Nanobody substitutions against a carrier domain-containing protein

Our target is a carrier domain-containing protein from Mycobacteriales, with this sequence: MGSTNDAVTNIVIDELELEETIDSVDVDADLIDEYEADSLGLIQVLARLNKEIGVKIPRDQAGGLTTIRKIWDRVNTDLVASAS

Our starting nanobody, numbered sequentially like the target, is: QVQLVESGGGLVQSGDSLRLSCTASGRTSNIFSMGWYRQAPGKRRELVADILLNGDTDYADSVKGRFTISRDNTKDTVYLQMNSLKPEDTAVYYCNAAGFRGGEDYWGKGTQVTVSS

The predicted pose of the binder on its target:
Amino acid sequence: MGSTNDAVTNIVIDELELEETIDSVDVDADLIDEYEADSLGLIQVLARLNKEIGVKIPRDQAGGLTTIRKIWDRVNTDLVASAS
Amino acid sequence: QVQLVESGGGLVQSGDSLRLSCTASGRTSNIFSMGWYRQAPGKRRELVADILLNGDTDYADSVKGRFTISRDNTKDTVYLQMNSLKPEDTAVYYCNAAGFRGGEDYWGKGTQVTVSS
Repeated sequence: MGSTNDAVTNIVIDELELEETIDSVDVDADLIDEYEADSLGLIQVLARLNKEIGVKIPRDQAGGLTTIRKIWDRVNTDLVASAS
Repeated sequence: QVQLVESGGGLVQSGDSLRLSCTASGRTSNIFSMGWYRQAPGKRRELVADILLNGDTDYADSVKGRFTISRDNTKDTVYLQMNSLKPEDTAVYYCNAAGFRGGEDYWGKGTQVTVSS
């Protein structure tokens, strides 16, 4: 949970080039509205989740994953499902 | 708002090829995916192929090796090249575009593809 969430957060910070740290970033802020994420950056986040964490979010389910917390929740849900 | 304009459907025989195209217009800056779904009578709509902004593609297993999705980098246009068509490919084919904001899931009107044996 915590270390996975840290890995997700670092991917977001890196790909969107946020001027934040894990401790400073607002996980409830809308990445598009408040951090000005573009669609390419968000797609690269999803690609790295697959490559580095092993979670492939289906493209028709990626809509609305616009905060770090939502991405955390989805990743953790998918990891639990795959571990059973 | 995003509008999707499709072309290319029709009636063909088994083994023939068709090429579908779809052009998106309007507020396309938030669109991360364009692609094609299909729905045959009595079945659920299923993904056929899509392409993401980063160029990654995905295909239904039933069309791998026969269908190719591509994108015109300058026109918000995607193409589906459908080779070696089979009667099982008969369906209404829908262009889809998806964005990251909620409710940004856009659909074309659909185009019929019919493959006779």

Every structure and binding effect here comes from computation, not measurement.

We begin with L52I in the nanobody's CDR2, where the leucine rests against target R59. Predicted affinity decreases, so the starting sequence remains our working design. The candidate has no reliable modelled pose, so we can only infer that branching nearer the backbone suits this spot less well.

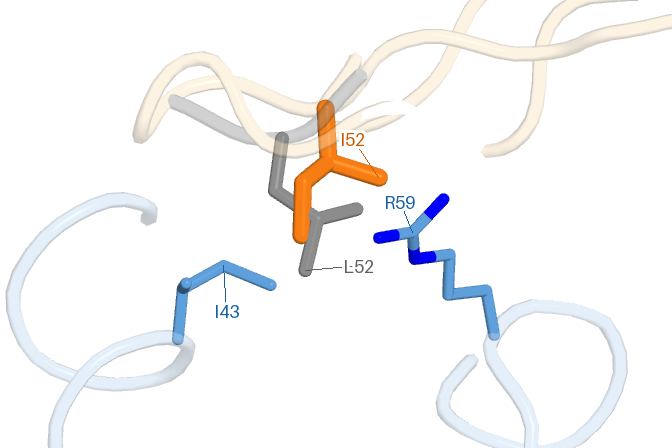
L52I beside target I43 and R59, with the old side chain gray, the new one orange and target residues blue. Throughout, dashed lines are the polar contacts of just the one model drawn; the text counts only contacts that most of the models share.

Next door is L53Y, replacing a leucine that lies against target S39 and L40. Computed binding goes down. The tyrosine's contacts are uncertain, but its ring may be too bulky here.

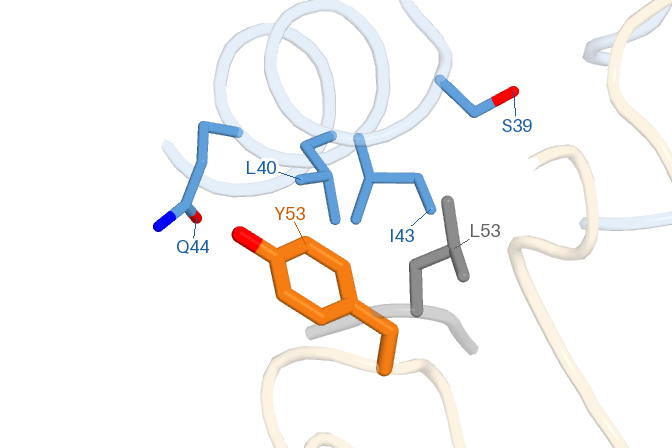
L53Y with target S39, L40, I43 and Q44.

In CDR3 we try F100M+R101K. The phenylalanine touches target S39, L42, I43, L46 and A62 and shares a backbone hydrogen bond with G64, while the arginine meets target I32 and forms a salt bridge with D33. Predicted affinity decreases, and no dependable pose emerges. Keeping one residue hydrophobic and the other positive is apparently not enough, though either substitution could be responsible.

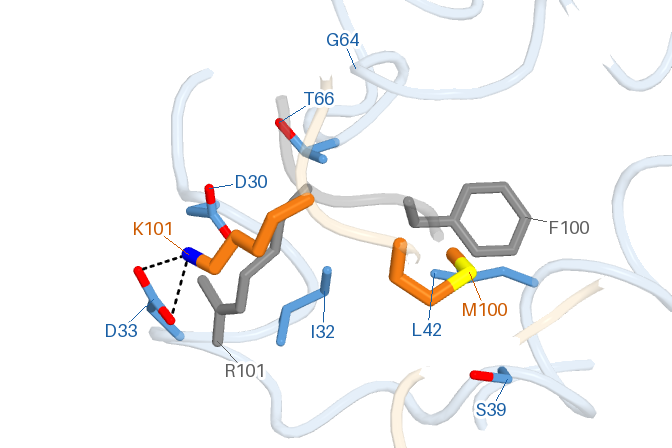
F100M+R101K with target residues including I32, D33, L42 and G64.

Back in CDR2, D50N neutralizes an aspartate that forms a salt bridge with target R59. Computed binding is about the same, and we keep the aspartate. The asparagine still leans on that arginine without the bridge, suggesting that charge is dispensable at this position.

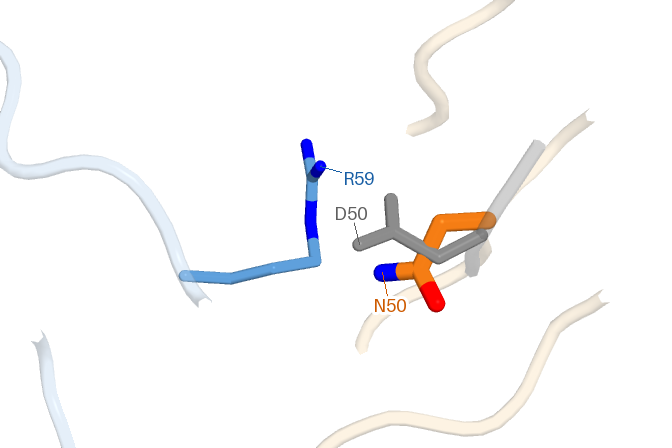
D50N beside target R59.

Now consider D58E+G99S. The CDR2 aspartate also pairs with target R59, and the CDR3 glycine only grazes target G63. Predicted affinity increases, and this becomes the working design. The glutamate lies against target R59 and forms salt bridges with both it and K56, while the serine remains a marginal contact. Nanobody R101 also gains a bridge to target D30. The acid's longer reach is a plausible explanation, but neither substitution is tested alone.

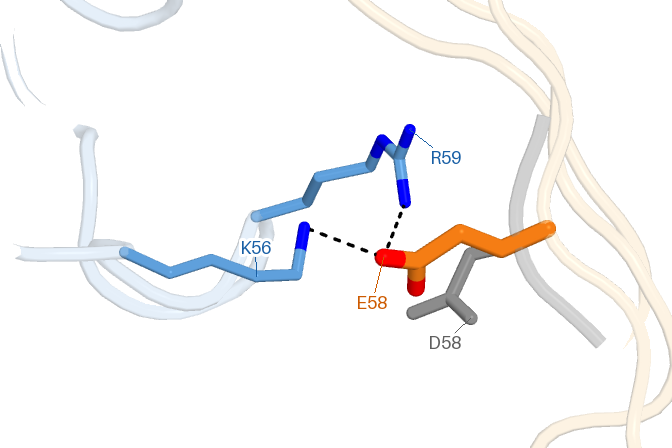
D58E with target K56 and R59.

With that pair in place, I31T+L53R changes a CDR1 isoleucine that brushes target S39 and the leucine that covers target S39 and L40. Computed binding goes down. We have no trustworthy pose, but a long, charged arginine may be a poor neighbor for the target's leucine, and the threonine could also contribute.

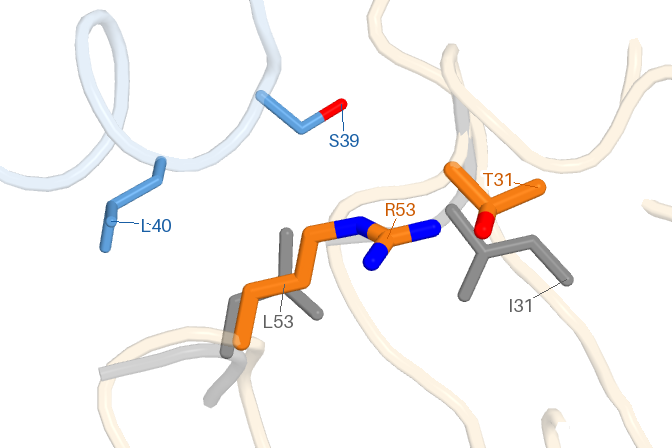
I31T+L53R with target S39 and L40.

N30D+N54G replaces two asparagines. The first, in CDR1, lightly touches target I32 and S39, and the second, in CDR2, sits against target I43. Predicted affinity decreases sharply, and the new contacts cannot be assigned. Glycine may give up useful packing and loosen the loop, or the added negative charge may be unwelcome near the target's acidic residues.

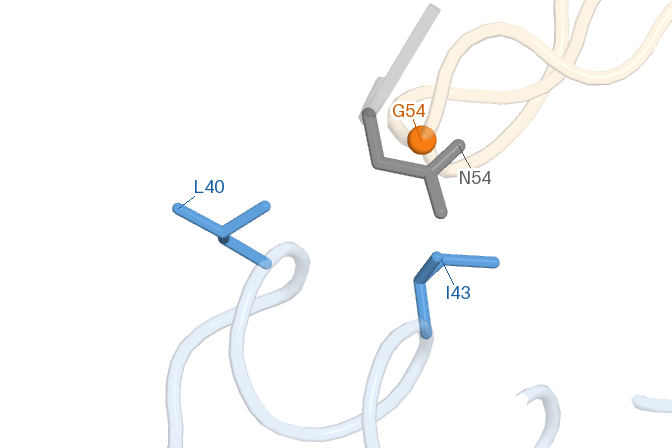
N54G with target L40 and I43.

What about F32M? This CDR1 phenylalanine presses against target I43 and A62. Computed binding goes down, with no clear placement for the candidate. Methionine is still hydrophobic, so what it lacks may be the flat, rigid ring.

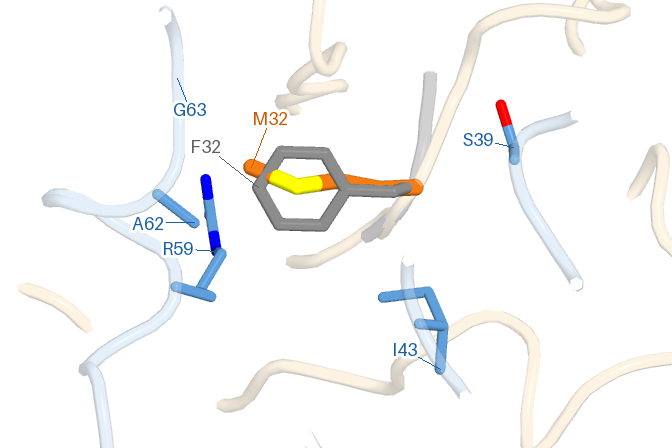
F32M with target S39, I43, R59, A62 and G63.

F32L+D56G changes the same ring over target I43 and A62, along with a CDR2 aspartate in faint contact with target R59. We see a large decrease in predicted affinity. The pose is unresolved, so losing the ring and making CDR2 more flexible both remain possible causes.

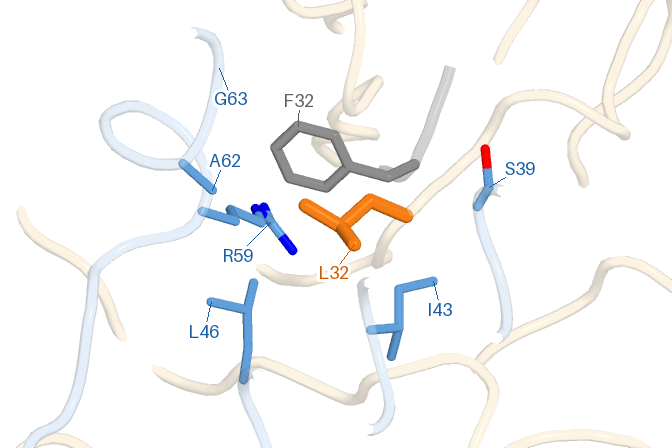
F32L with target residues including I43, L46 and A62.

In N30H+L53Q, we replace the asparagine that skims target I32 and S39 and the leucine against target S39 and L40. Computed binding goes down. The histidine rests on target I32, and its backbone and that of nanobody S29 hydrogen bond to target S39. However, the glutamine packs only against target L40, and nanobody E58 loses its bridge to target K56. Poorer hydrophobic packing at position 53 may outweigh the added bonds, though the two substitutions cannot be separated.

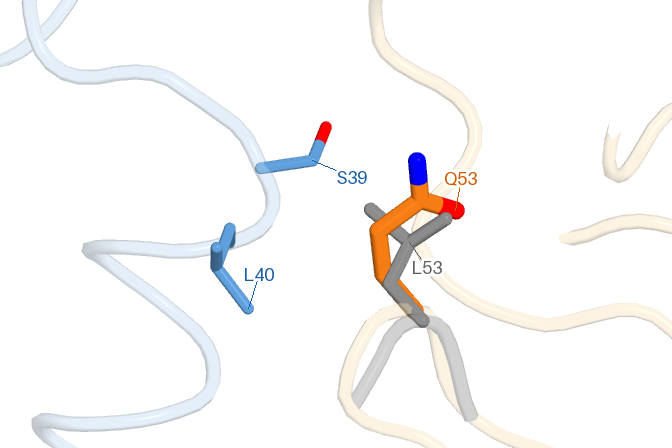
L53Q with target S39 and L40.

D50E lengthens an acid that both touches target R59 and pairs with its charge. Predicted affinity decreases. There is no reliable structure to inspect, but with charge unchanged, the extra length is the likely difficulty.

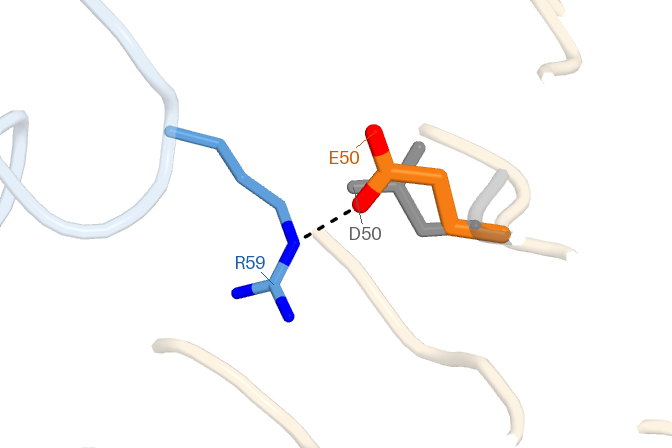
D50E beside target R59.

Next comes N30Y+F100K. The asparagine makes only glancing contact with target I32 and S39, whereas the phenylalanine nestles among target S39, L42, I43 and A62. Computed binding goes down steeply. Although the pose is uncertain, putting a charged lysine on that mostly nonpolar patch would probably be costly. The tyrosine's share is unknown.

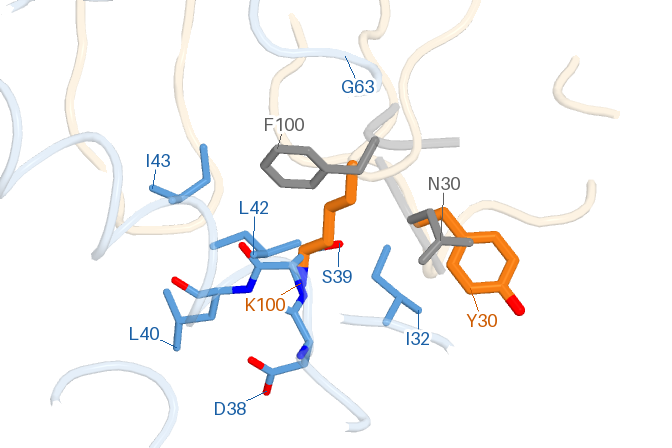
N30Y+F100K laid onto the working design's pose, with target residues including I32, S39, L42 and I43.

F100Y+R101F adds a hydroxyl to the ring on that same patch and replaces the arginine that touches target I32 and bridges to D30 and D33. Predicted affinity decreases greatly, leaving no credible pose. Phenylalanine cannot form those salt bridges, and the hydroxyl may be hard to accommodate, so either change could explain the loss.

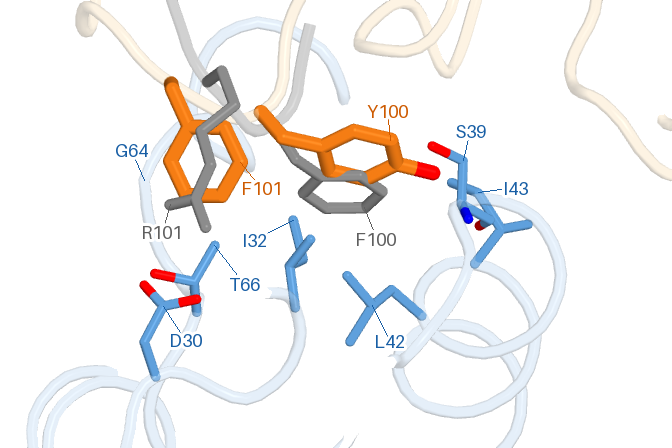
F100Y+R101F laid onto the working design's pose, with target residues including D30, I32, L42 and I43.

F32L+L52V shrinks two side chains that meet at target I43, with the phenylalanine also touching target A62 and the leucine target R59. Computed binding goes far down. We cannot place the new residues with confidence, but together they may leave this hydrophobic surface poorly covered.

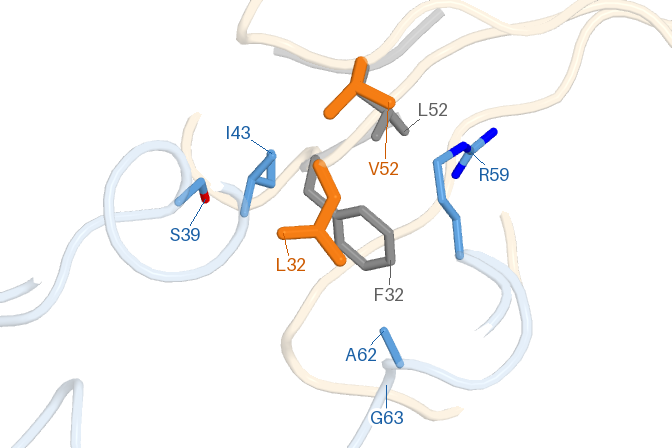
F32L+L52V with target residues including I43, R59 and A62.

Our working design still carries only D58E+G99S when we try L53I, reshaping the leucine against target S39 and L40. Predicted affinity increases, and we carry the substitution forward. Isoleucine keeps both contacts and adds target I43. Elsewhere, nanobody S29 gains a backbone hydrogen bond to target S39 and nanobody F100 reaches target T66, while nanobody E58 loses its bridge to target K56. Isoleucine's branching seems to fit this surface better, and that bridge appears to be optional.

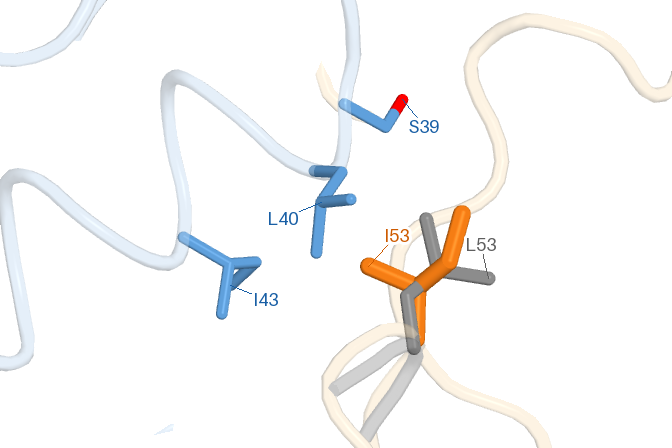
L53I with target S39, L40 and I43.

On this background, F32Y adds a hydroxyl to the ring lying against target I43 and A62. Computed binding goes up, and the tyrosine joins the working design. It retains those contacts, also touches target G63, and hydrogen bonds to the target backbone at R59 and G63. The likely benefit is that it preserves aromatic packing while offering a polar group to nearby backbone atoms, neither of which methionine or leucine does.

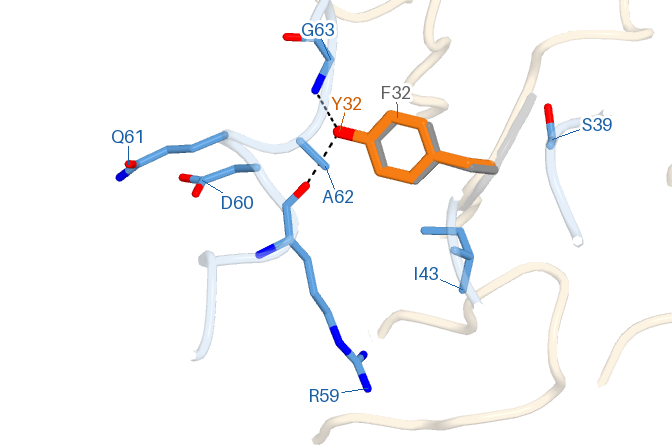
F32Y with target residues including I43, R59, A62 and G63.

We return to D50E in the updated working design, where the aspartate still rests on target R59 and forms a salt bridge with it. Predicted affinity decreases again. The glutamate keeps both interactions, so the contacts do not explain the result. Perhaps the longer side chain needs a less comfortable conformation to make them.

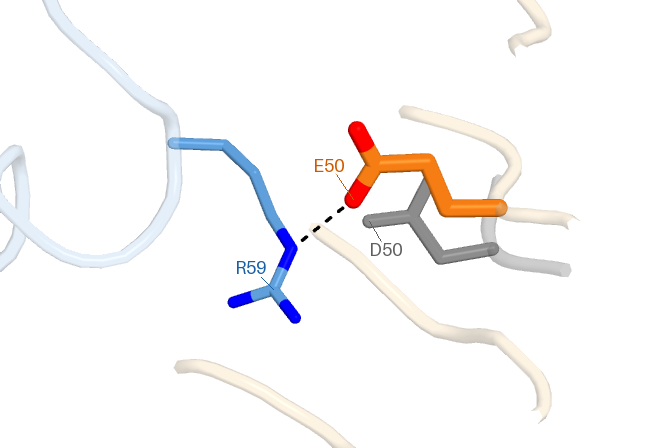
D50E with target R59.

D56E extends the aspartate that only just reaches target R59. Computed binding is essentially unchanged, and we leave the substitution behind. The glutamate does form a salt bridge with that arginine, but it may add little when nanobody D50 and E58 already supply negative charge there.

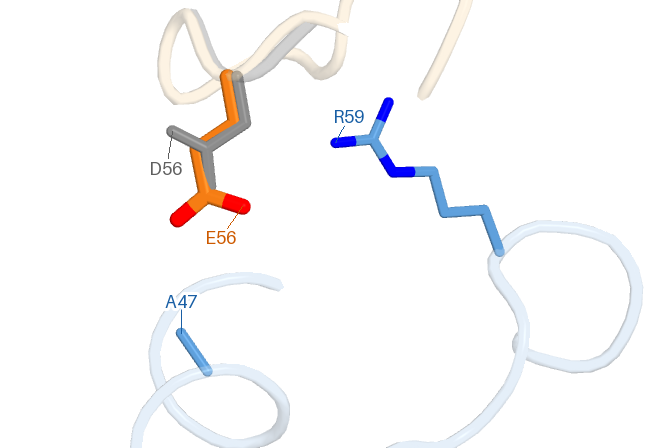
D56E with target A47 and R59.

The best design overall is therefore F32Y+L53I+D58E+G99S. Its predicted affinity is far higher than that of the starting nanobody, and its interface is modelled with moderate confidence. Its sequence is: QVQLVESGGGLVQSGDSLRLSCTASGRTSNIYSMGWYRQAPGKRRELVADILINGDTEYADSVKGRFTISRDNTKDTVYLQMNSLKPEDTAVYYCNAASFRGGEDYWGKGTQVTVSS

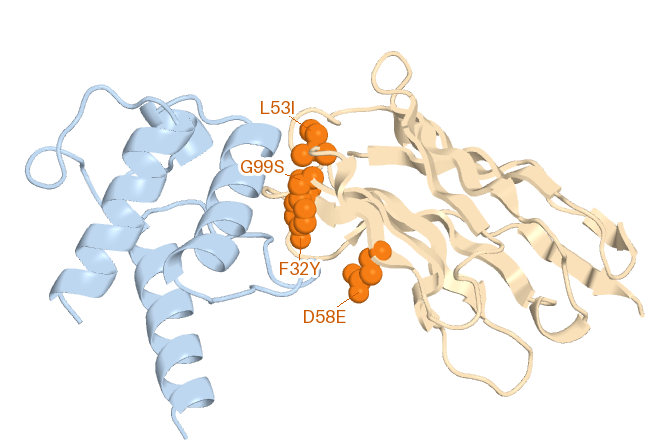
The final complex, with the target pale blue, the nanobody pale orange and side chains that differ from the start as orange spheres.

So what does this target want from a binder? The predictions favor well-fitted hydrophobic side chains around target L40, L42, I43 and A62. On the nanobody, the clearest preferences are tyrosine at 32, which also bonds to the target backbone, leucine at 52 and isoleucine at 53. They also favor keeping nanobody F100 and N54, though those change only in paired substitutions, while the backbone of nanobody residues 29 to 31 hydrogen bonds to target S39.

Around that core, the predictions favor complementary charges, with nanobody R101 facing target D30 and D33 and nanobody E58 facing target R59, again on evidence from paired substitutions. At nanobody position 50 they favor a short side chain, either aspartate or asparagine. They argue against removing the rings at 32 and 100, putting bulky or polar residues at 53, or lengthening position 50, and they show no clear gain from another salt bridge to target R59.